The site on human Wiskott-Aldrich syndrome protein posed a problem of mixed chemistry: a largely helical surface on which aliphatic and aromatic side chains lay among carboxylates and amides. An antibody Fv had to cover the greasy parts without stranding the polar ones. Every structure and effect described here came from prediction, and none was measured.

Target sequence: GHMSGFKHVSHVGWDPQNGFDVNNLDPDLRSLFSRAGISEAQLTDAETSKLIYDFIEDQGGLEAVRQEMRRQ

Starting Fv: VH: EVKLVESGEGLVKPGGSLKLSCAASGFQIFVYALSWVRQTPEKRLDWVAYIKAIINEPYYADTVKGRFTISRDNARNTLYLQMSSLKSEDTAMYYCTRGYPPRRTRGFAVWGTGTTVTVSS VL: DIVMTQSQKFMSTSVGDRVSVTCKASQNVGNKLAWYQQKSGQSPKVVIYSASTRASGVPDRFTGSGSGTDFTLTISNVQSEDLAEYFCHQGYSNSHTFGGGTKLEIK

Backbone model:
Amino acid sequence: GHMSGFKHVSHVGWDPQNGFDVNNLDPDLRSLFSRAGISEAQLTDAETSKLIYDFIEDQGGLEAVRQEMRRQ
Amino acid sequence: EVKLVESGEGLVKPGGSLKLSCAASGFQIFVYALSWVRQTPEKRLDWVAYIKAIINEPYYADTVKGRFTISRDNARNTLYLQMSSLKSEDTAMYYCTRGYPPRRTRGFAVWGTGTTVTVSS
Amino acid sequence: DIVMTQSQKFMSTSVGDRVSVTCKASQNVGNKLAWYQQKSGQSPKVVIYSASTRASGVPDRFTGSGSGTDFTLTISNVQSEDLAEYFCHQGYSNSHTFGGGTKLEIK
Repeated sequence: GHMSGFKHVSHVGWDPQNGFDVNNLDPDLRSLFSRAGISEAQLTDAETSKLIYDFIEDQGGLEAVRQEMRRQ
Repeated sequence: EVKLVESGEGLVKPGGSLKLSCAASGFQIFVYALSWVRQTPEKRLDWVAYIKAIINEPYYADTVKGRFTISRDNARNTLYLQMSSLKSEDTAMYYCTRGYPPRRTRGFAVWGTGTTVTVSS
Repeated sequence: DIVMTQSQKFMSTSVGDRVSVTCKASQNVGNKLAWYQQKSGQSPKVVIYSASTRASGVPDRFTGSGSGTDFTLTISNVQSEDLAEYFCHQGYSNSHTFGGGTKLEIK
């Protein structure tokens, strides 16, 4: 398949090797992670960030997070 | 090694309150669904409540809705169950459980040792 | 709530035998069915999840089968350490429910 170099950019900005890009984090994700007490080290740790990413995808991705943040 | 240890056992009268704690070690609780499951004196297992990974979205069995509150403190790596308006049918051994990693099935993958709640006049 | 029925409350068997514990759900739960083993004085532990997947460390003599509404836990070559109570559980709905349990005794 075609590789554009934009892996996961349209979803939540997670990378299997480096975790979340904390410098370009979606505002709603930043709010979620802050509320949950999730540290920058956890977001960039490969194993921990994968668990967080899998949770977000289980919920329906970024749009599900935005809906949850509006409910709060 | 993954470990869950409950505390807060007590003997209370009907209408009373009690708070249970579950101390977790060997993993970070914030990334897992956590649950309370109880076992009655007749050995019946009843799910009580669970709280989703990361967000504080709780779910309760109908028999405890409005009386029990599940919560977690990620900094202390501890799960709680605040019980109020206790009834004799709440008498049980209460287990803390941890779910599977996200994108796996739902269930009770790891169980604590249990703590006893007795509600009696 | 989804009612989980284990019609066999008590079963007696001998070492080396094959025994089957049954569980029936009041509605279709797909493969969201688990089996828990509880030995006397201990907490339950999962032995089968997703209807047929053995949990880590569970001997291959434990086999789960079925889907939808009818499920079976089969223990082949029963060993003395299999003396326990076995509970089925559905995780299909947000309202988790368990079967009433089947106590296996070994002579």

H: and L: mark the antibody's heavy and light chains, numbered sequentially rather than by an antibody scheme; unprefixed residues are the target's. The starting design, the first reference, made its contacts through the heavy chain: CDR-H1 lay near Ile38 and Ile52, CDR-H2 on Phe55, and CDR-H3 along Leu51, Asp54 and Asp58.

H:F30T, in CDR-H1, was favored by the calculation and became the reference. The phenyl ring had touched Ile38, Gln42, Thr48 and Ile52, whereas threonine kept only Ile38. However, H:Tyr32 now reached Leu51 and H:Ile54 reached Ile38, suggesting that a smaller residue let its neighbors settle.

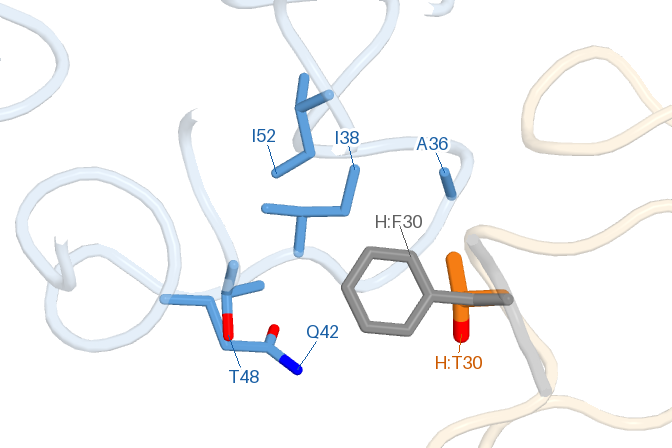
H:F30T beside Ile38, Gln42, Thr48 and Ile52, with the old side chain gray, the new one orange and target residues blue. In every panel, a dashed line is a polar contact in that particular model; only those that persist from model to model count as bonds in the text.

With H:E57R, in CDR-H2, predicted binding was stronger, and the substitution was kept. The glutamate had made no lasting contact in the reference. Arginine formed a salt bridge with Glu68, which apparently outweighed its proximity to Arg71.

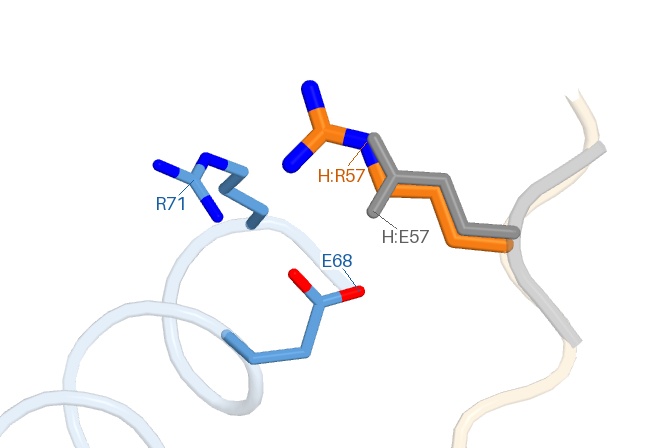
H:E57R with Glu68 and Arg71.

H:T30R with H:R104Y, in CDR-H3, was disfavored. H:Arg30 traded Ile38 packing for hydrogen bonds to the Ala36 and Gly37 backbone, while H:Ile54 lost Ile52 and H:Pro102 lost Leu51. Neither residue at H:104 held the target, so bulk at H:30 was the likelier, though unisolated, cause.

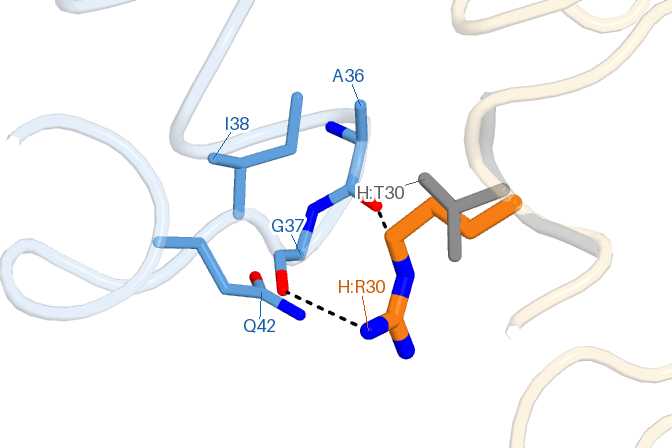
H:T30R near Ala36, Gly37 and Ile38.

The combination of H:V31L, H:K52Q, H:I55L and H:P102G was expected to help and became the reference. In CDR-H1, H:Leu31 exchanged Leu51 for Ile38 and retained Ile52, while H:Thr30 left Ile38 to hydrogen-bond with the Ala36 backbone. In CDR-H2, H:Gln52 preserved the bond to Gln59 and added Phe55 packing, and H:Leu55 added Gln59 to its contacts. Glycine gave up the CDR-H3 proline's hold on Leu51, Asp54 and Phe55. Better packing by the first two loops may have compensated, but no single substitution could be credited.

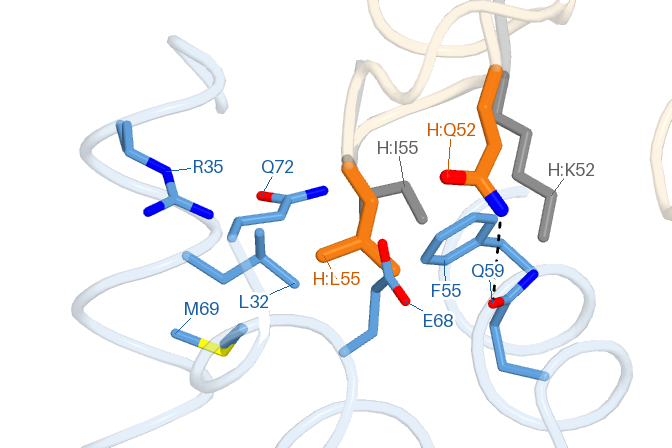
H:I55L and H:K52Q among Leu32, Phe55, Gln59, Glu68 and Gln72.

H:R103K, in CDR-H3, left predicted binding essentially unchanged and was not adopted. Arginine had formed a salt bridge with Asp58, whereas lysine only grazed Asp54 and Asp58, so that bridge seemed to contribute little.

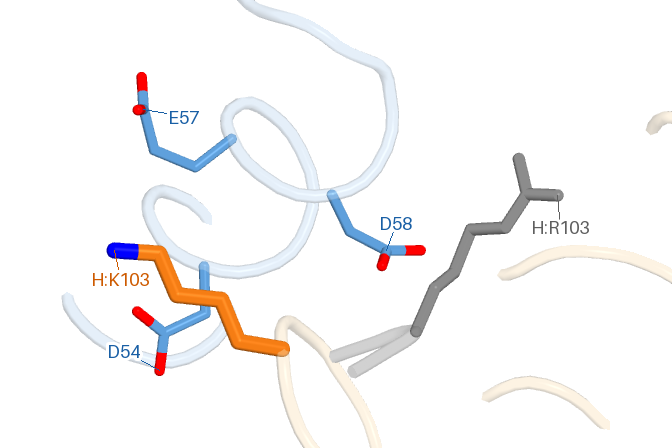
H:R103K near Asp54 and Asp58, with the old binder laid onto the new pose.

A variant carrying H:Y32M in CDR-H1 and H:A53E, H:I54L and H:R57L in CDR-H2 was strongly disfavored. Methionine lost the tyrosine's faint contact with Leu51, H:Leu54 failed to reach Leu32, and H:Leu57 touched Glu68 without a salt bridge. H:Glu53 put a carboxylate against Phe55, a poor partner for it. Any of these could have contributed.

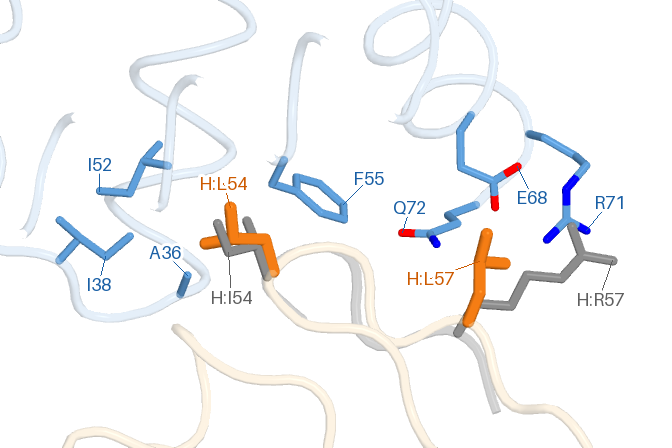
H:I54L and H:R57L with Ile38, Ile52, Phe55 and Glu68.

After H:T30P, predicted binding was much weaker. The hydrogen bond to the Ala36 backbone disappeared, as did that between H:Gln52 and Gln59. Proline has neither a hydroxyl nor an amide hydrogen to donate, and its ring may also have distorted CDR-H1.

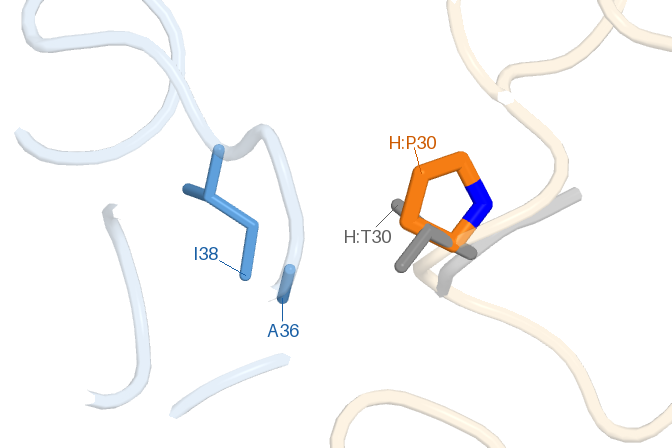
H:T30P beside Ala36 and Ile38.

The calculation was indifferent to H:Y32F, and tyrosine stayed. Phenylalanine packed more closely on Leu51, while framework H:Asn74 lost its bond to the Ala36 backbone. The hydroxyl at H:32 appeared dispensable.

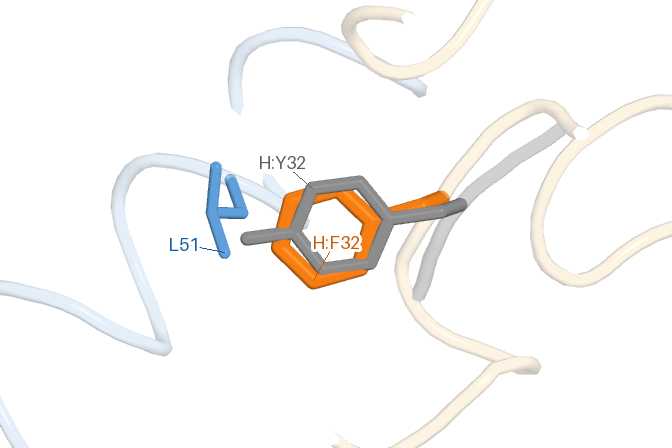
H:Y32F against Leu51.

Together, H:A33I in CDR-H1 and H:T105L in CDR-H3 were favored and carried forward. Neither position made steady target contact before or after. Yet H:Tyr100 now packed on Leu51 and hydrogen-bonded to Asp54, and H:Leu31 reached Thr48, although contacts from H:Gln52 to Gln59, H:Ala53 to Phe55 and H:Asn74 to Ala36 faded. The larger hydrophobic side chains, singly or jointly, may have repositioned the loops from behind.

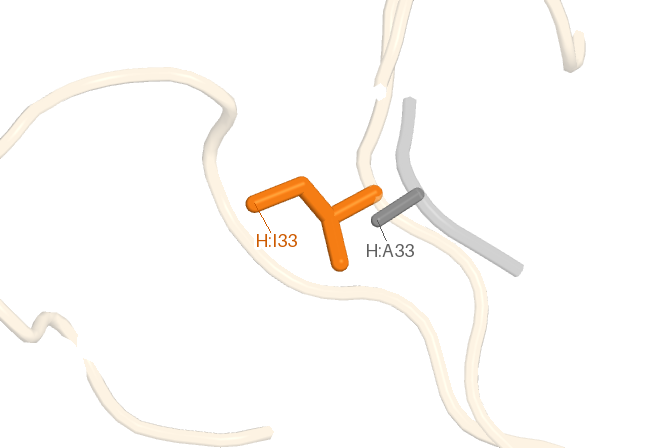
H:A33I, with no target residue close enough to be drawn.

H:Y100R with H:P101I, both in CDR-H3, was expected to hurt badly. Tyrosine had engaged Leu51 and Asp54, and proline Leu51 and Phe55; neither replacement held any contact. Even with acidic residues nearby, a positive charge did not make up for the two rings.

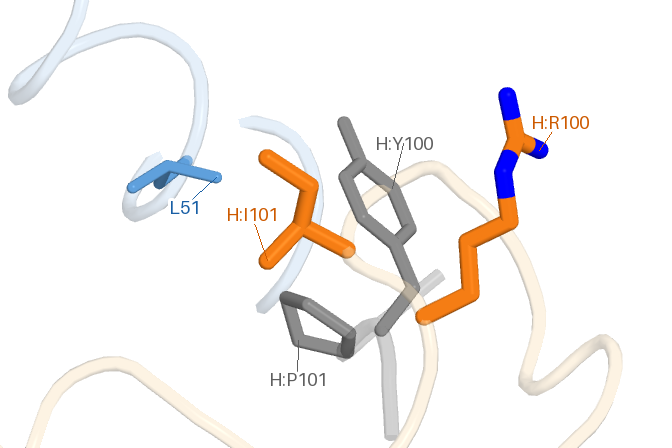
H:P101I and H:Y100R near Leu51, with the old binder laid onto the new pose.

H:G102A weakened predicted binding. Glycine had only brushed Asp54 and Asp58, and alanine brushed Asp58 alone, but packing on Thr48, Leu51 and Phe55 was lost elsewhere. This version of CDR-H3 may have depended on glycine's backbone freedom.

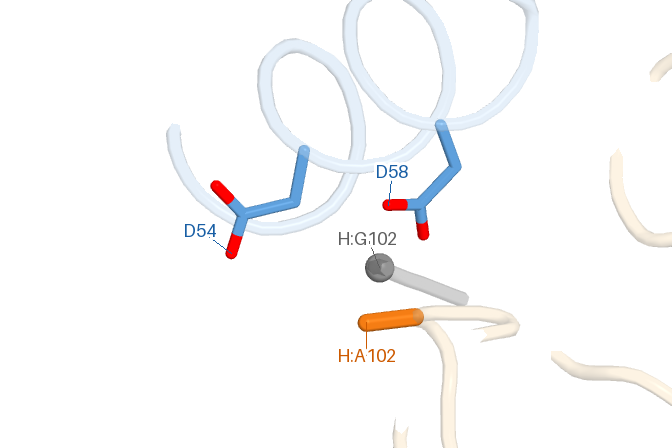
H:G102A near Asp54 and Asp58.

Pairing H:Y32Q with H:A53T was heavily disfavored. The original residues had lain on Leu51 and lightly against Phe55, so both substitutions brought polar groups toward hydrophobic surface. The variant could not be placed reliably on the target, leaving that explanation tentative.

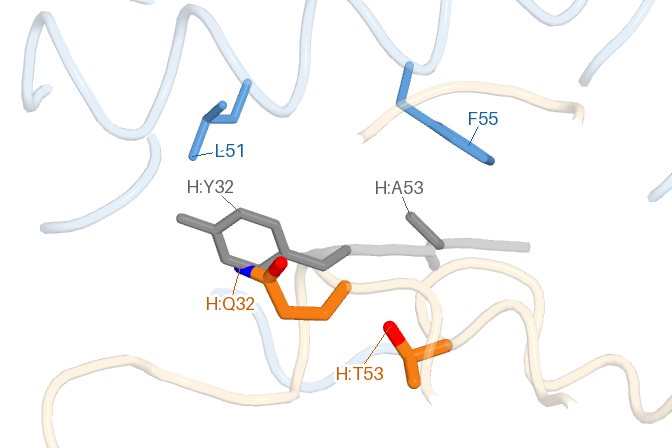
H:Y32Q and H:A53T with Leu51 and Phe55.

H:R104L made no appreciable difference to predicted binding and was set aside. Neither side chain engaged the target, and a new bond from the H:Arg103 backbone to Asp58 brought no evident benefit.

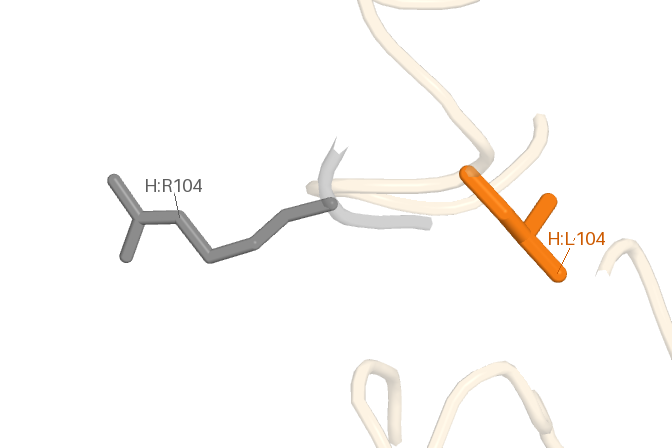
H:R104L, with the old binder laid onto the new pose and no target residue close enough to be drawn.

The reversion H:Q52K was neutral in the calculation, so glutamine remained. Lysine exchanged Phe55 packing for a salt bridge with Asp58, while H:Thr30 lost its Ala36 bond and H:Leu31 lost Thr48. Gains and losses plausibly cancelled.

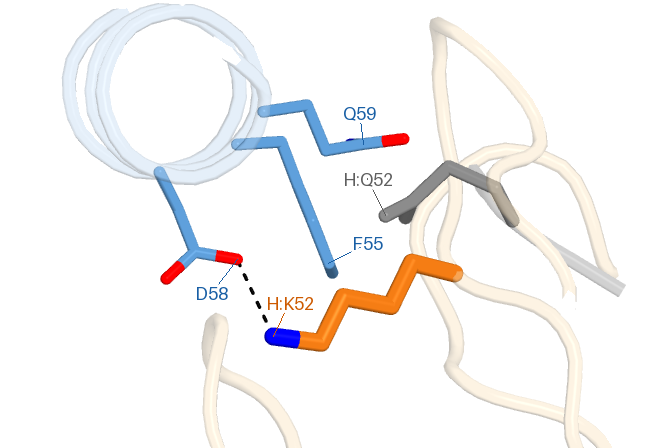
H:Q52K among Phe55, Asp58 and Gln59.

For H:Y100F, predicted binding was far weaker. Removing the hydroxyl abolished both the Asp54 hydrogen bond and the ring's packing, and CDR-H1 lost contacts with Gly37, Thr48 and Leu51. The bond probably anchored the ring and thereby steadied the neighboring loop.

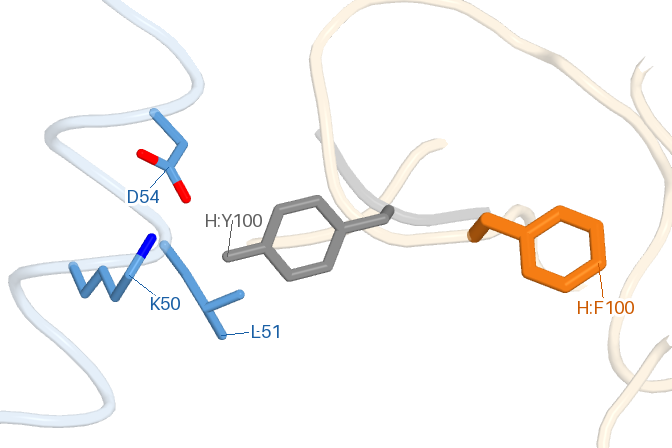
H:Y100F near Leu51 and Asp54.

H:Q28R in CDR-H1, combined with H:L55Y, was expected to hurt. Glutamine had hydrogen-bonded to Gln42 and the Gly37 backbone, whereas arginine merely skimmed Gln42. Tyrosine kept the leucine's packing partners but lost its backbone bond to Gln72. Either loss might have been responsible.

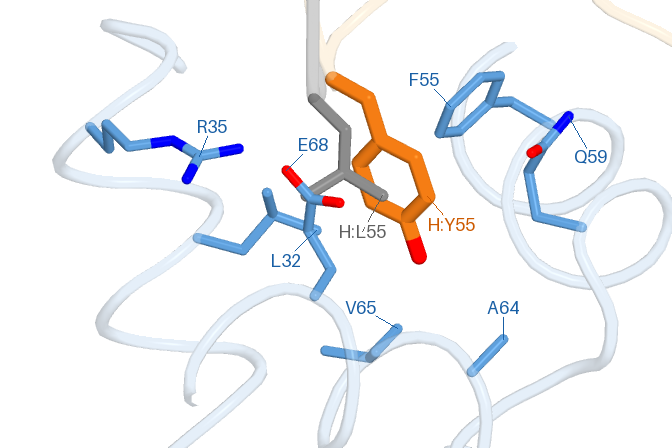
H:L55Y among Leu32, Phe55, Gln59 and Glu68.

H:Y100G with H:R103K was disfavored by the calculation. Glycine made none of the tyrosine's contacts, and lysine scarcely reached Asp58. Since H:R103K alone had been neutral earlier, the missing tyrosine was the probable cause. The contacts did not explain why this variant suffered less than H:Y100F.

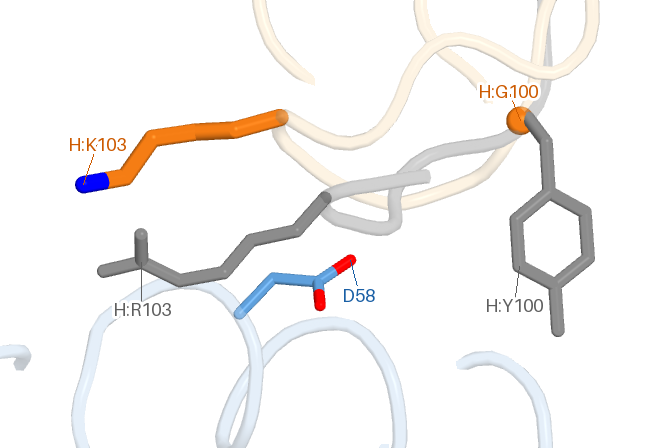
H:R103K and H:Y100G near Asp58, with the old binder laid onto the new pose.

The best design thus carried H:F30T, H:V31L, H:A33I, H:K52Q, H:I55L, H:E57R, H:P102G and H:T105L. Its predicted binding was far stronger than the starting design's, with an interface modelled at moderate confidence.

Final Fv: VH: EVKLVESGEGLVKPGGSLKLSCAASGFQITLYILSWVRQTPEKRLDWVAYIQAILNRPYYADTVKGRFTISRDNARNTLYLQMSSLKSEDTAMYYCTRGYPGRRLRGFAVWGTGTTVTVSS VL: DIVMTQSQKFMSTSVGDRVSVTCKASQNVGNKLAWYQQKSGQSPKVVIYSASTRASGVPDRFTGSGSGTDFTLTISNVQSEDLAEYFCHQGYSNSHTFGGGTKLEIK

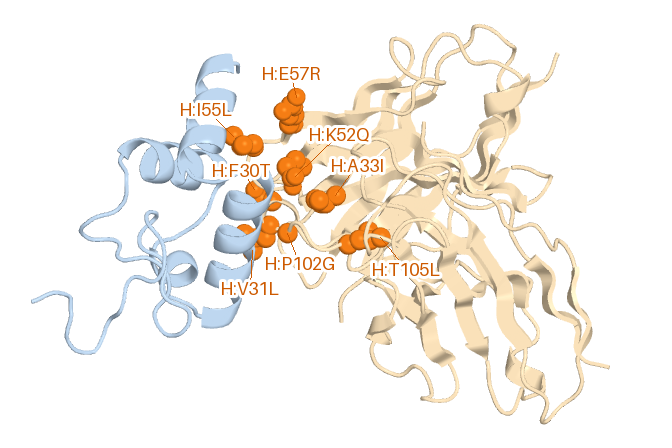
The whole final complex, with the target pale blue, the binder pale orange and side chains that differ from the start as orange spheres.

Overall, the predictions favored a hydrophobic center held by well-placed polar contacts. Aliphatic H:Leu31, H:Ile54 and H:Leu55 covered Leu32, Ile38, Ile52 and Phe55, while H:Pro101 and an aromatic ring at H:32 lay on Leu51. The clearest preferences were tyrosine at H:100, bonded to Asp54; small, polar threonine at H:30; arginine over glutamate at H:57, facing Glu68; and glycine over alanine at H:102. H:Gln28 supplied hydrogen bonds at the edge, and the hydrophobic pair at H:33 and H:105 seemed to help indirectly, while H:52, H:103 and H:104 tolerated the single substitutions tried. The calculation argued against bulk or proline at H:30, against losing the H:100 hydroxyl and, less certainly, against polar replacements facing Leu51 and Phe55.